Mutations in a minibinder against a bacterial nucleotidyltransferase

A phenylalanine on one helix of the target, a bacterial nucleotidyltransferase, was the landmark of the site, lying between two helices of a 64-residue minibinder. All structures and binding changes described here were computed predictions, and none was measured in the lab.

Target sequence: MTEDIRWKQRFHNYTNALQTLTEAVELGQQRPLTKLEKQGLIQGFEFTHELGWNVLKDYLESKGFTGIIGSRDTTRLAFKNALVADGDVWMDMIKDRNQTSHTYNLDVAERIAQDILQRFYPAFVALSATMVALRNAPDPQA

Starting binder: MLSEIERKVRTLGIEIMQEAIEDGDKDLFEMMKEKLEEMFRKHPDEELMRKAEKLVKEGEKKFA

Folding the sequences together gives this model.
Amino acid sequence: MTEDIRWKQRFHNYTNALQTLTEAVELGQQRPLTKLEKQGLIQGFEFTHELGWNVLKDYLESKGFTGIIGSRDTTRLAFKNALVADGDVWMDMIKDRNQTSHTYNLDVAERIAQDILQRFYPAFVALSATMVALRNAPDPQA
Amino acid sequence: MLSEIERKVRTLGIEIMQEAIEDGDKDLFEMMKEKLEEMFRKHPDEELMRKAEKLVKEGEKKFA
Repeated sequence: MTEDIRWKQRFHNYTNALQTLTEAVELGQQRPLTKLEKQGLIQGFEFTHELGWNVLKDYLESKGFTGIIGSRDTTRLAFKNALVADGDVWMDMIKDRNQTSHTYNLDVAERIAQDILQRFYPAFVALSATMVALRNAPDPQA
Repeated sequence: MLSEIERKVRTLGIEIMQEAIEDGDKDLFEMMKEKLEEMFRKHPDEELMRKAEKLVKEGEKKFA
């Protein structure tokens, strides 16, 4: 019973994180972000990605999957089960997430910011649509 | 001074950390704690730091 509720609660937090990220992305599409705004964009990406892969893991566990360990395993299984359309994009999120401790380096920050604006943000929007559809479907397994 | 984006992200992180404490989600609590501490080391903000520190103490007590 409670497993189905957990992914839905984390999905709620995910949608709030995505809304905050959306504001930063929209600003960056209107004009170049300042150095500090870029840091905010990257921080918003970190939160959204963490919540997103945990939503995927919780959902997969609610469907009976076990032994899912970490974001890479979650991402591969989510792609295999058609929860995400572009597994390579989601794998690159993990790669960039591991580099965010180096974003005081302006070249690193710029590359990560461009990945967010061009590739990762659309993937987060797609996940949101997928999970809304799944939330609306009956699921007695939870 | 924090950019508006930074302020919103940190405020959201504080809210998520509070919810993680209420929900008993230790992993999410620890993640939000670590990210917020890193953010504040790079660019402090006294008001938001006090809010986060209060919740960190609360969560550390709950998950001890």

That phenylalanine, target F47, was initially flanked by binder V9 on helix 1 and M32, K35 and M39 on helix 2. At one end of the interface, binder S3 and I5 lay against the target stretch from L36 to G40. At the other, binder D25 formed a salt bridge with target R10. Each candidate was made by mutating the parent, the best binder so far, and was compared with it. Mutations were carried forward only when a candidate became the parent.

1. E6Q changed a helix 1 glutamate that rested against target L36. The candidate was predicted to bind better and became the parent. Q6 lay against target Q39 and G40. Glutamine keeps the size of glutamate without its charge, which probably suited this largely neutral patch.

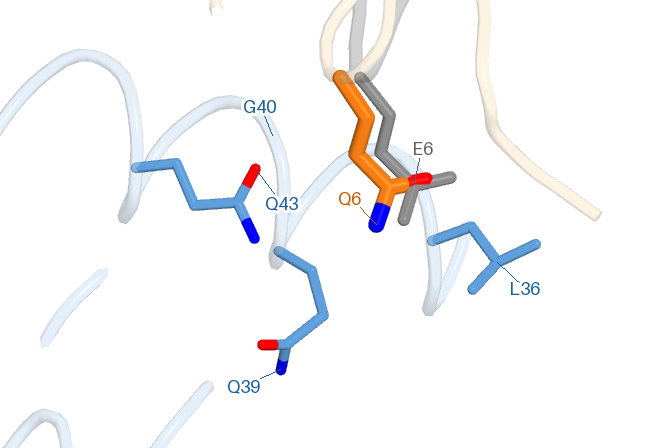
E6Q near target L36, Q39, G40 and Q43, with the old side chain gray, the new one orange and target residues blue. In every panel, a dashed line is a polar contact in that particular model; a bond that most other predictions lack is treated as absent in the text.

2. L28T, K35Y and M39Q altered helix 2. L28 had grazed target R10, N13 and L51, K35 had met target F47 and E50 near the like-charged R97, and M39 had covered target Q43 and F47. The result was a large predicted loss. T28 no longer reached target L51, while Y35 hydrogen-bonded to the target Q43 backbone and binder Q39 to target E46. These bonds may not have repaid the reduced nonpolar packing.

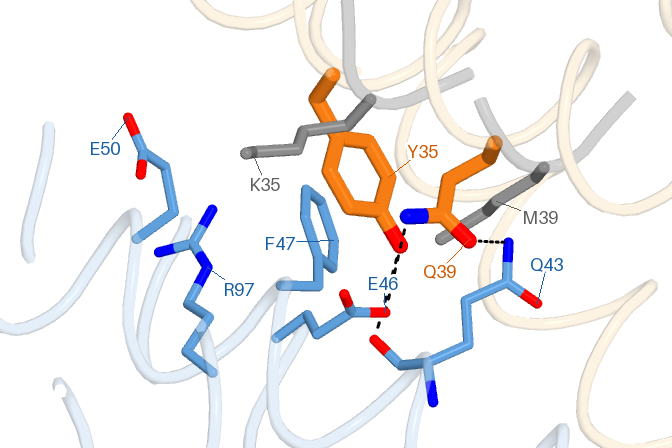
K35Y and M39Q with target Q43, E46, F47, E50 and R97.

3. M39S shortened the methionine lying across target Q43 and F47. Predicted binding was about the same. S39 hydrogen-bonded to target Q43, and binder L36 settled against target F47, which may have offset the missing methionine.

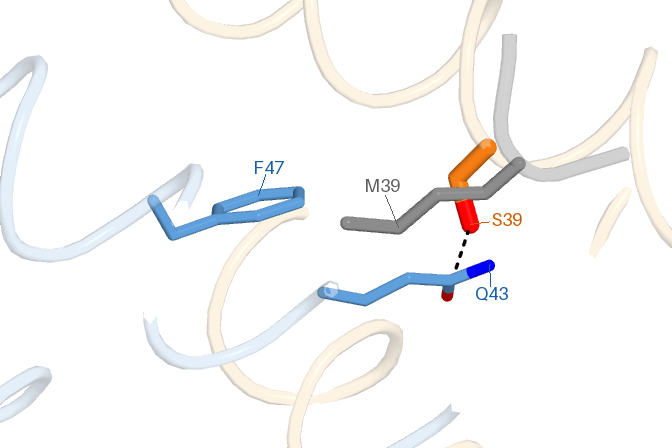
M39S beside target Q43 and F47.

4. I5A, G13L and M39F came together. I5 had nestled among target A24, E37 and G40, G13 had skimmed target F47, and M39 had touched target Q43 and F47. The candidate underperformed in silico. A5 retained only target G40, L13 reached target F47, and F39 kept target Q43. Alanine plausibly left the hollow around position 5 underfilled, though its effect was not isolated.

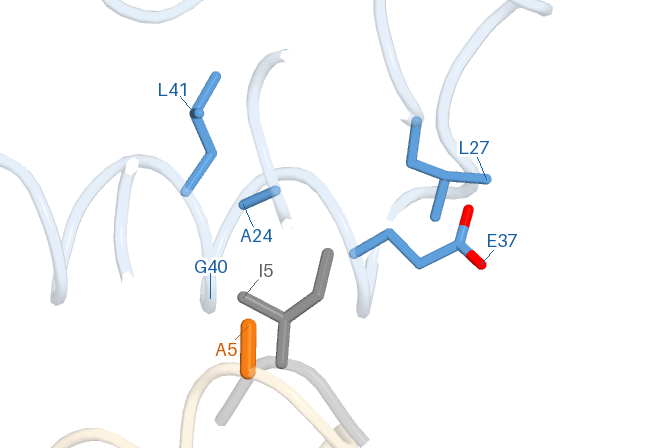
I5A among target A24, L27, E37, G40 and L41.

5. S3T, Q6E and E19L changed the opening loop and helix 1. S3 had touched target L36 and E37 and hydrogen-bonded to the former's backbone, Q6 had met target Q39 and G40, and E19 had brushed target N13. The candidate was predicted to bind far worse. T3 lacked the hydrogen bond, and E6 and L19 made only glancing contacts. The lost bond and the restored charge at position 6 were both likely contributors.

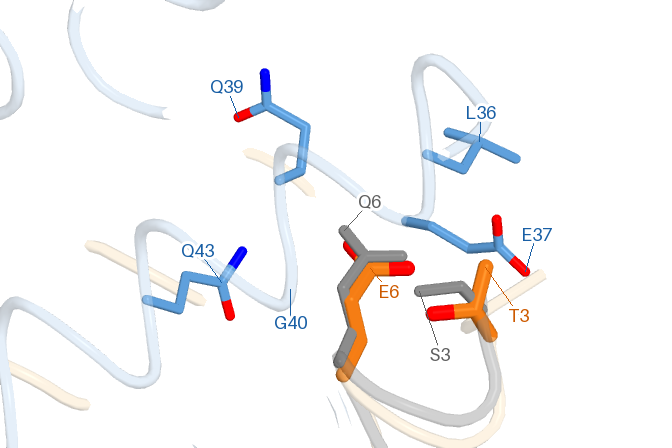
Q6E and S3T with target L36, E37, Q39, G40 and Q43.

6. S3R, M31Q and M39S replaced the serine bonded to target L36 and two methionines, M31 against target E50 and N54 and M39 against target Q43 and F47. A large predicted loss followed. Q31 and S39 hydrogen-bonded to target N54 and Q43 respectively, but R3 found no lasting partner. Since M39S alone had been neutral, suspicion fell on the other two, especially the removal of the serine's backbone bond.

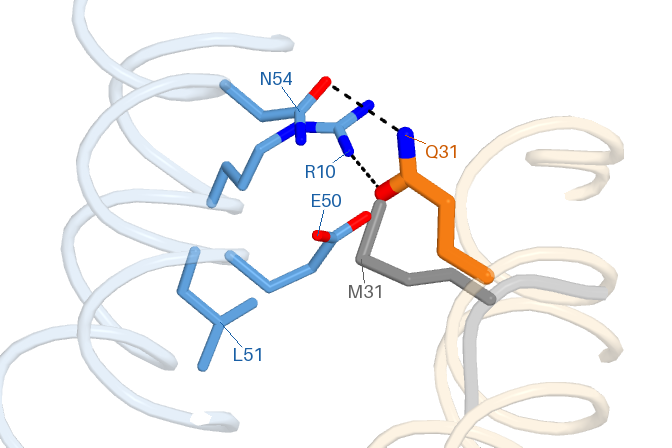
M31Q near target R10, E50, L51 and N54.

7. I5L, E19L and K35N were combined. I5 had contacted target A24, E37 and G40, E19 had just reached target N13, and K35 had lain along target F47 and E50. This candidate was predicted to bind worse. L5 and L19 kept the same partners, while N35 lost target E50. The shorter reach of asparagine or the different branching of leucine could have been responsible.

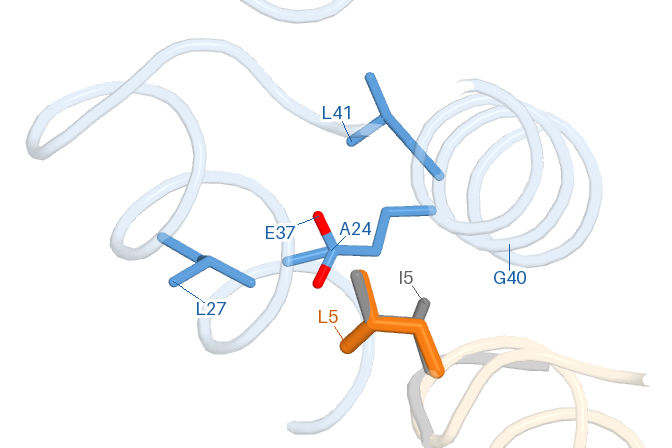
I5L among target A24, L27, E37, G40 and L41.

8. E19R reversed the charge of a helix 1 residue in marginal contact with target N13. The candidate roughly matched the parent in silico. R19 leaned on target H12 but formed no salt bridge, suggesting that charge mattered little at this edge.

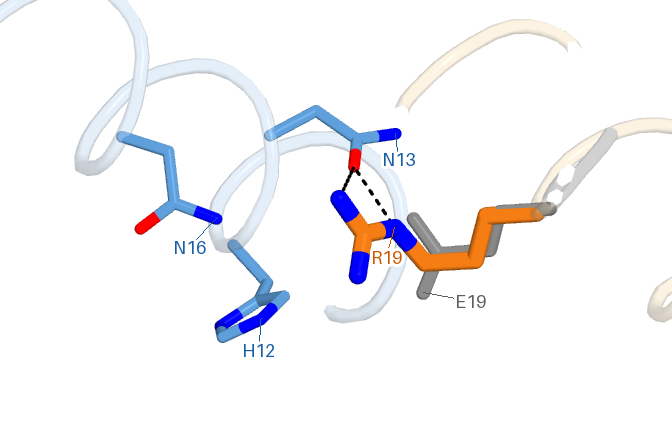
E19R beside target H12, N13 and N16.

9. M39F put an aromatic ring in place of the methionine against target Q43 and F47. There was no clear predicted change. F39 kept both partners and added target E46. With serine also tolerated, bulk alone seemed to count for little here.

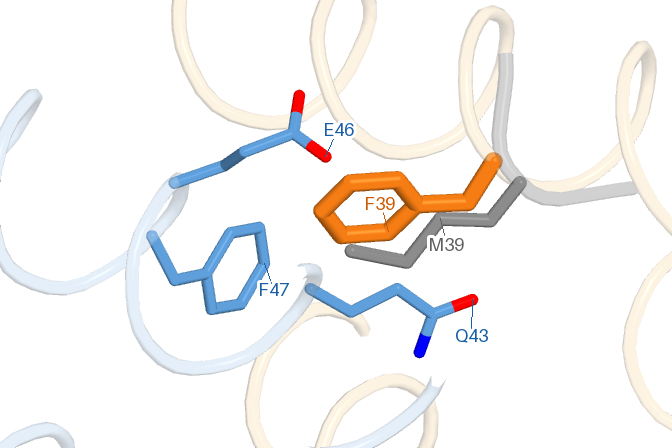
M39F with target Q43, E46 and F47.

10. V9L, L12Q and L28F spanned both contact helices. V9 had sat against target Q43, G44 and F47, L12 against target N16 and A17, and L28 loosely by target R10, N13 and L51. The combination underperformed in silico. L9 added target T20, Q12 hydrogen-bonded to target T20 and the N16 backbone, and F28 engaged target R10, L51 and N54. However, binder S3 lost its backbone bond, so extra bulk may have levered that end away.

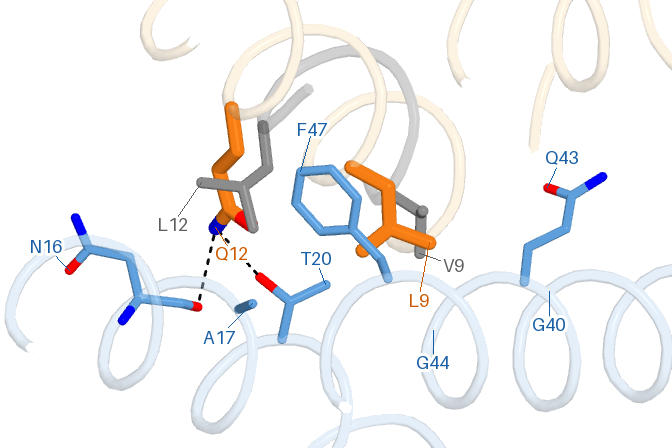
V9L and L12Q with target N16, A17, T20, Q43, G44 and F47.

11. G13L, K35R and M39F changed residues around target F47, with K35 also touching target E50 and M39 target Q43. Predicted binding stayed about level. L13 met target F47 and R35 formed a salt bridge with target E50, still close to target R97, but binder positions 9, 35 and 39 lost their packing on the ring. These changes perhaps cancelled out. Tolerance of G13L and M39F here also pointed toward I5A as the liability in candidate 4.

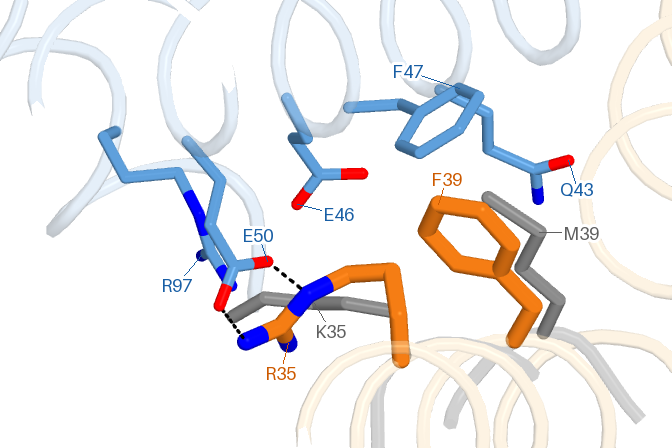
K35R and M39F near target Q43, E46, F47, E50 and R97.

12. L36A trimmed a leucine on binder helix 2 that only grazed target F47. The candidate was predicted to bind far worse. A36 had no stable target contact, but so small a change in contacts did not explain the loss. The leucine may have braced the binder's helices from within.

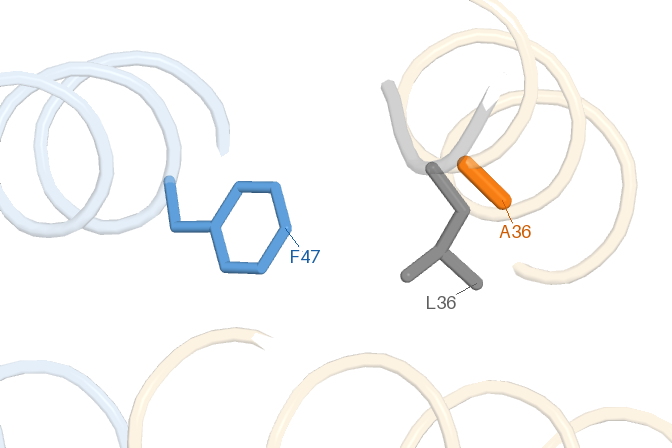
Binder mutation L36A beside target F47.

13. L12Y, G13R and I16H altered the middle of helix 1, where L12 had met target N16 and A17, G13 had skimmed target F47, and I16 had touched target N13. The predicted loss was large. The binder could not be placed reliably, so no new contacts could be assigned. Large, more polar side chains may have crowded this closely fitted face.

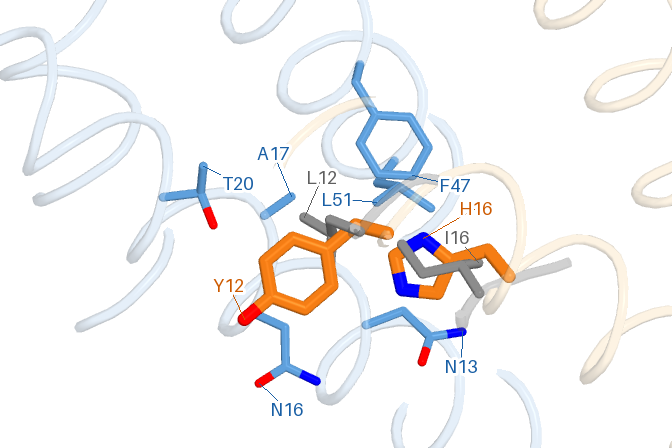
L12Y and I16H with target N13, N16, A17, T20, F47 and L51.

14. L12V, E19N and H43F were introduced together. L12 had rested on target N16 and A17, while E19 had only brushed target N13, and the loop residue H43 target L36 and Q39. The candidate outperformed the parent in silico and replaced it. V12 contacted target N16, A17, T20 and F47, N19 hydrogen-bonded to target N13, and F43 lay against target L36 and Q39. Firming up both marginal contacts probably helped, though no mutation could be credited alone.

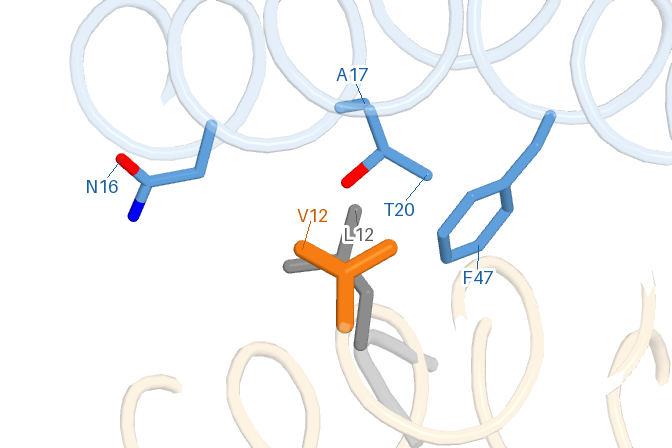
L12V among target N16, A17, T20 and F47.

15. V9T, D23W and E38P replaced a valine against target Q43 and G44 and two acidic residues that lightly touched target Q9 and R97 respectively. The candidate underperformed by a wide margin in silico. T9 met target Q43 and F47, W23 met target Q9 and N13, and P38 had no regular partner, while binder D25 lost its salt bridge to target R6. Proline may have distorted helix 2, and burying the threonine hydroxyl could have added a cost.

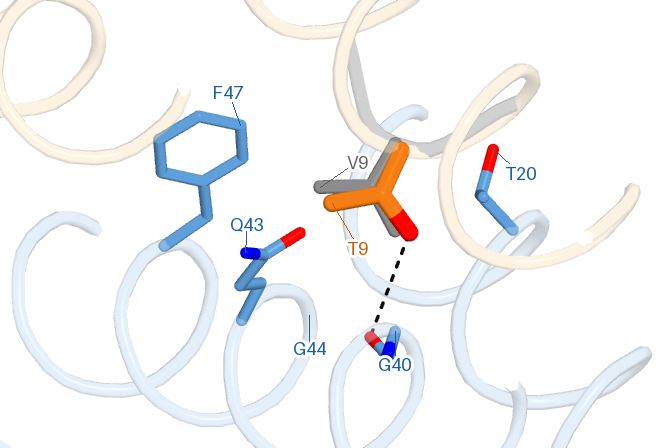
V9T near target T20, G40, Q43, G44 and F47.

16. I5L, Q6E and V12L all fell on helix 1. I5 had touched target A24, E37 and G40, Q6 target L36 and Q39, and V12 target N16, A17, T20 and F47. Binding was predicted to be far worse. L12 kept the valine's partners, but L5 lost target G40, E6 made only faint contacts, and binder S3 came away from target L36 and E37. The damage therefore seemed to centre on positions 5 and 6.

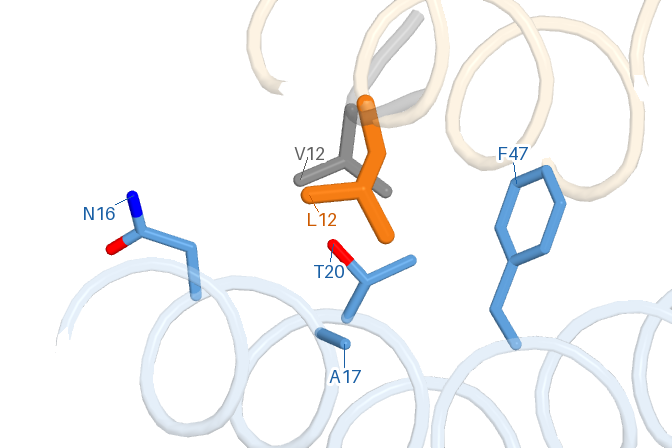
V12L among target N16, A17, T20 and F47.

17. S3Q, G13H and I16Y enlarged the serine bonded to target L36, the glycine near target F47, and the isoleucine against target N13 and F47. They brought a large predicted loss. No dependable binding arrangement emerged. As in candidate 13, bulky polar groups at positions 13 and 16 may have obstructed helix 1, although losing S3 could also have mattered.

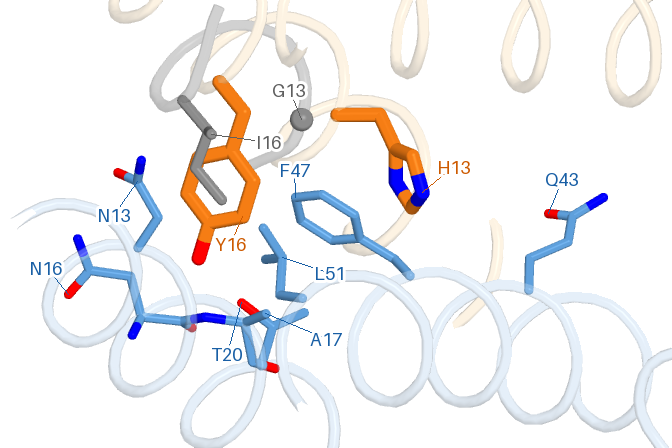
I16Y and G13H with target N13, N16, A17, T20, Q43, F47 and L51.

18. R10F, M39Y and K51R changed one residue on each helix. Binder R10 had hydrogen-bonded to target Q43, M39 had covered target Q43 and F47, and K51 had made no persistent contact. The result was a predicted gain, and the candidate became the parent. F10 lay against target Q43, Y39 contacted target Q43, E46 and F47 and hydrogen-bonded to E46, and R51 stayed off the interface. Tyrosine offered a hydroxyl that the neutral M39F had lacked, a plausible advantage that could not be separated from the other mutations.

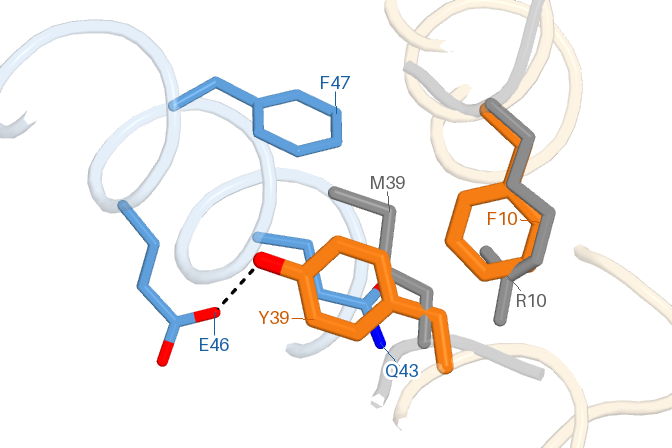
M39Y and R10F beside target Q43, E46 and F47.

19. I5L, D25A and K35H were spread along the interface. I5 had fitted among target A24, L27, E37 and G40, D25 had formed salt bridges with target R6 and R10, and K35 had touched target F47 near R97. The candidate was predicted to bind far worse. L5 lost target G40, A25 made no lasting contact, and H35 met target E46 and F47. Removing the aspartate's charge was a likely cost, even though binder D27 took up a salt bridge with target R10.

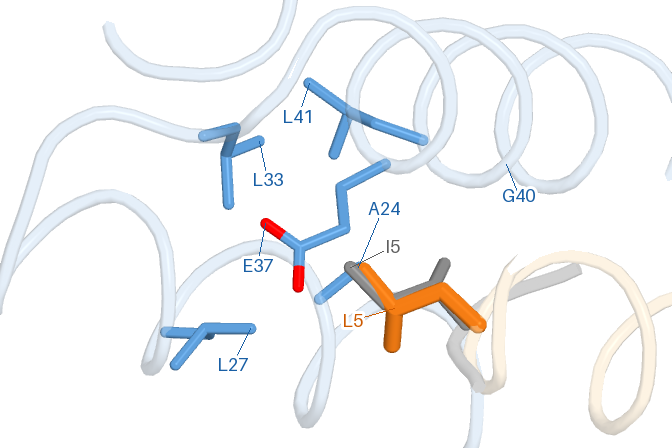
I5L among target A24, L27, L33, E37, G40 and L41.

The best design was candidate 18, which carried E6Q, R10F, L12V, E19N, M39Y, H43F and K51R. It was predicted to bind far better than the starting binder, and its interface was modelled with confidence.

Final binder: MLSEIQRKVFTVGIEIMQNAIEDGDKDLFEMMKEKLEEYFRKFPDEELMRRAEKLVKEGEKKFA

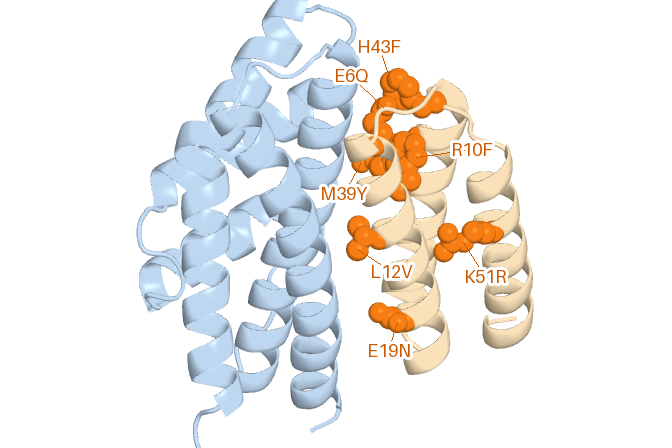
The final complex, with the target pale blue, the binder pale orange and side chains that differ from the start shown as orange spheres.

Overall, the predictions favored a close nonpolar fit around target F47 and the neighbouring target helix, supplied by binder V9, V12, I16 and M32. Binder L36 mattered despite its slight contact, probably as internal support. At one end they favored serine at position 3 to bond with the target backbone, isoleucine at 5, and neutral glutamine at 6, the only gain traced to a single mutation. At the other end, the favored design kept acidic D25 opposite target R6 and R10. Aromatic residues at binder positions 10, 39 and 43, valine at 12 and a hydrogen-bonding asparagine at 19 were supported only as parts of combinations.

The predictions disfavored glutamate at binder position 6 and alanine at 36. On the weaker evidence of combined mutations, they also argued against replacing binder S3, I5, V9 or D25, placing bulky polar residues at both 13 and 16, or putting proline in helix 2. Added contacts brought no predicted gain when they came at the expense of the anchors at either end.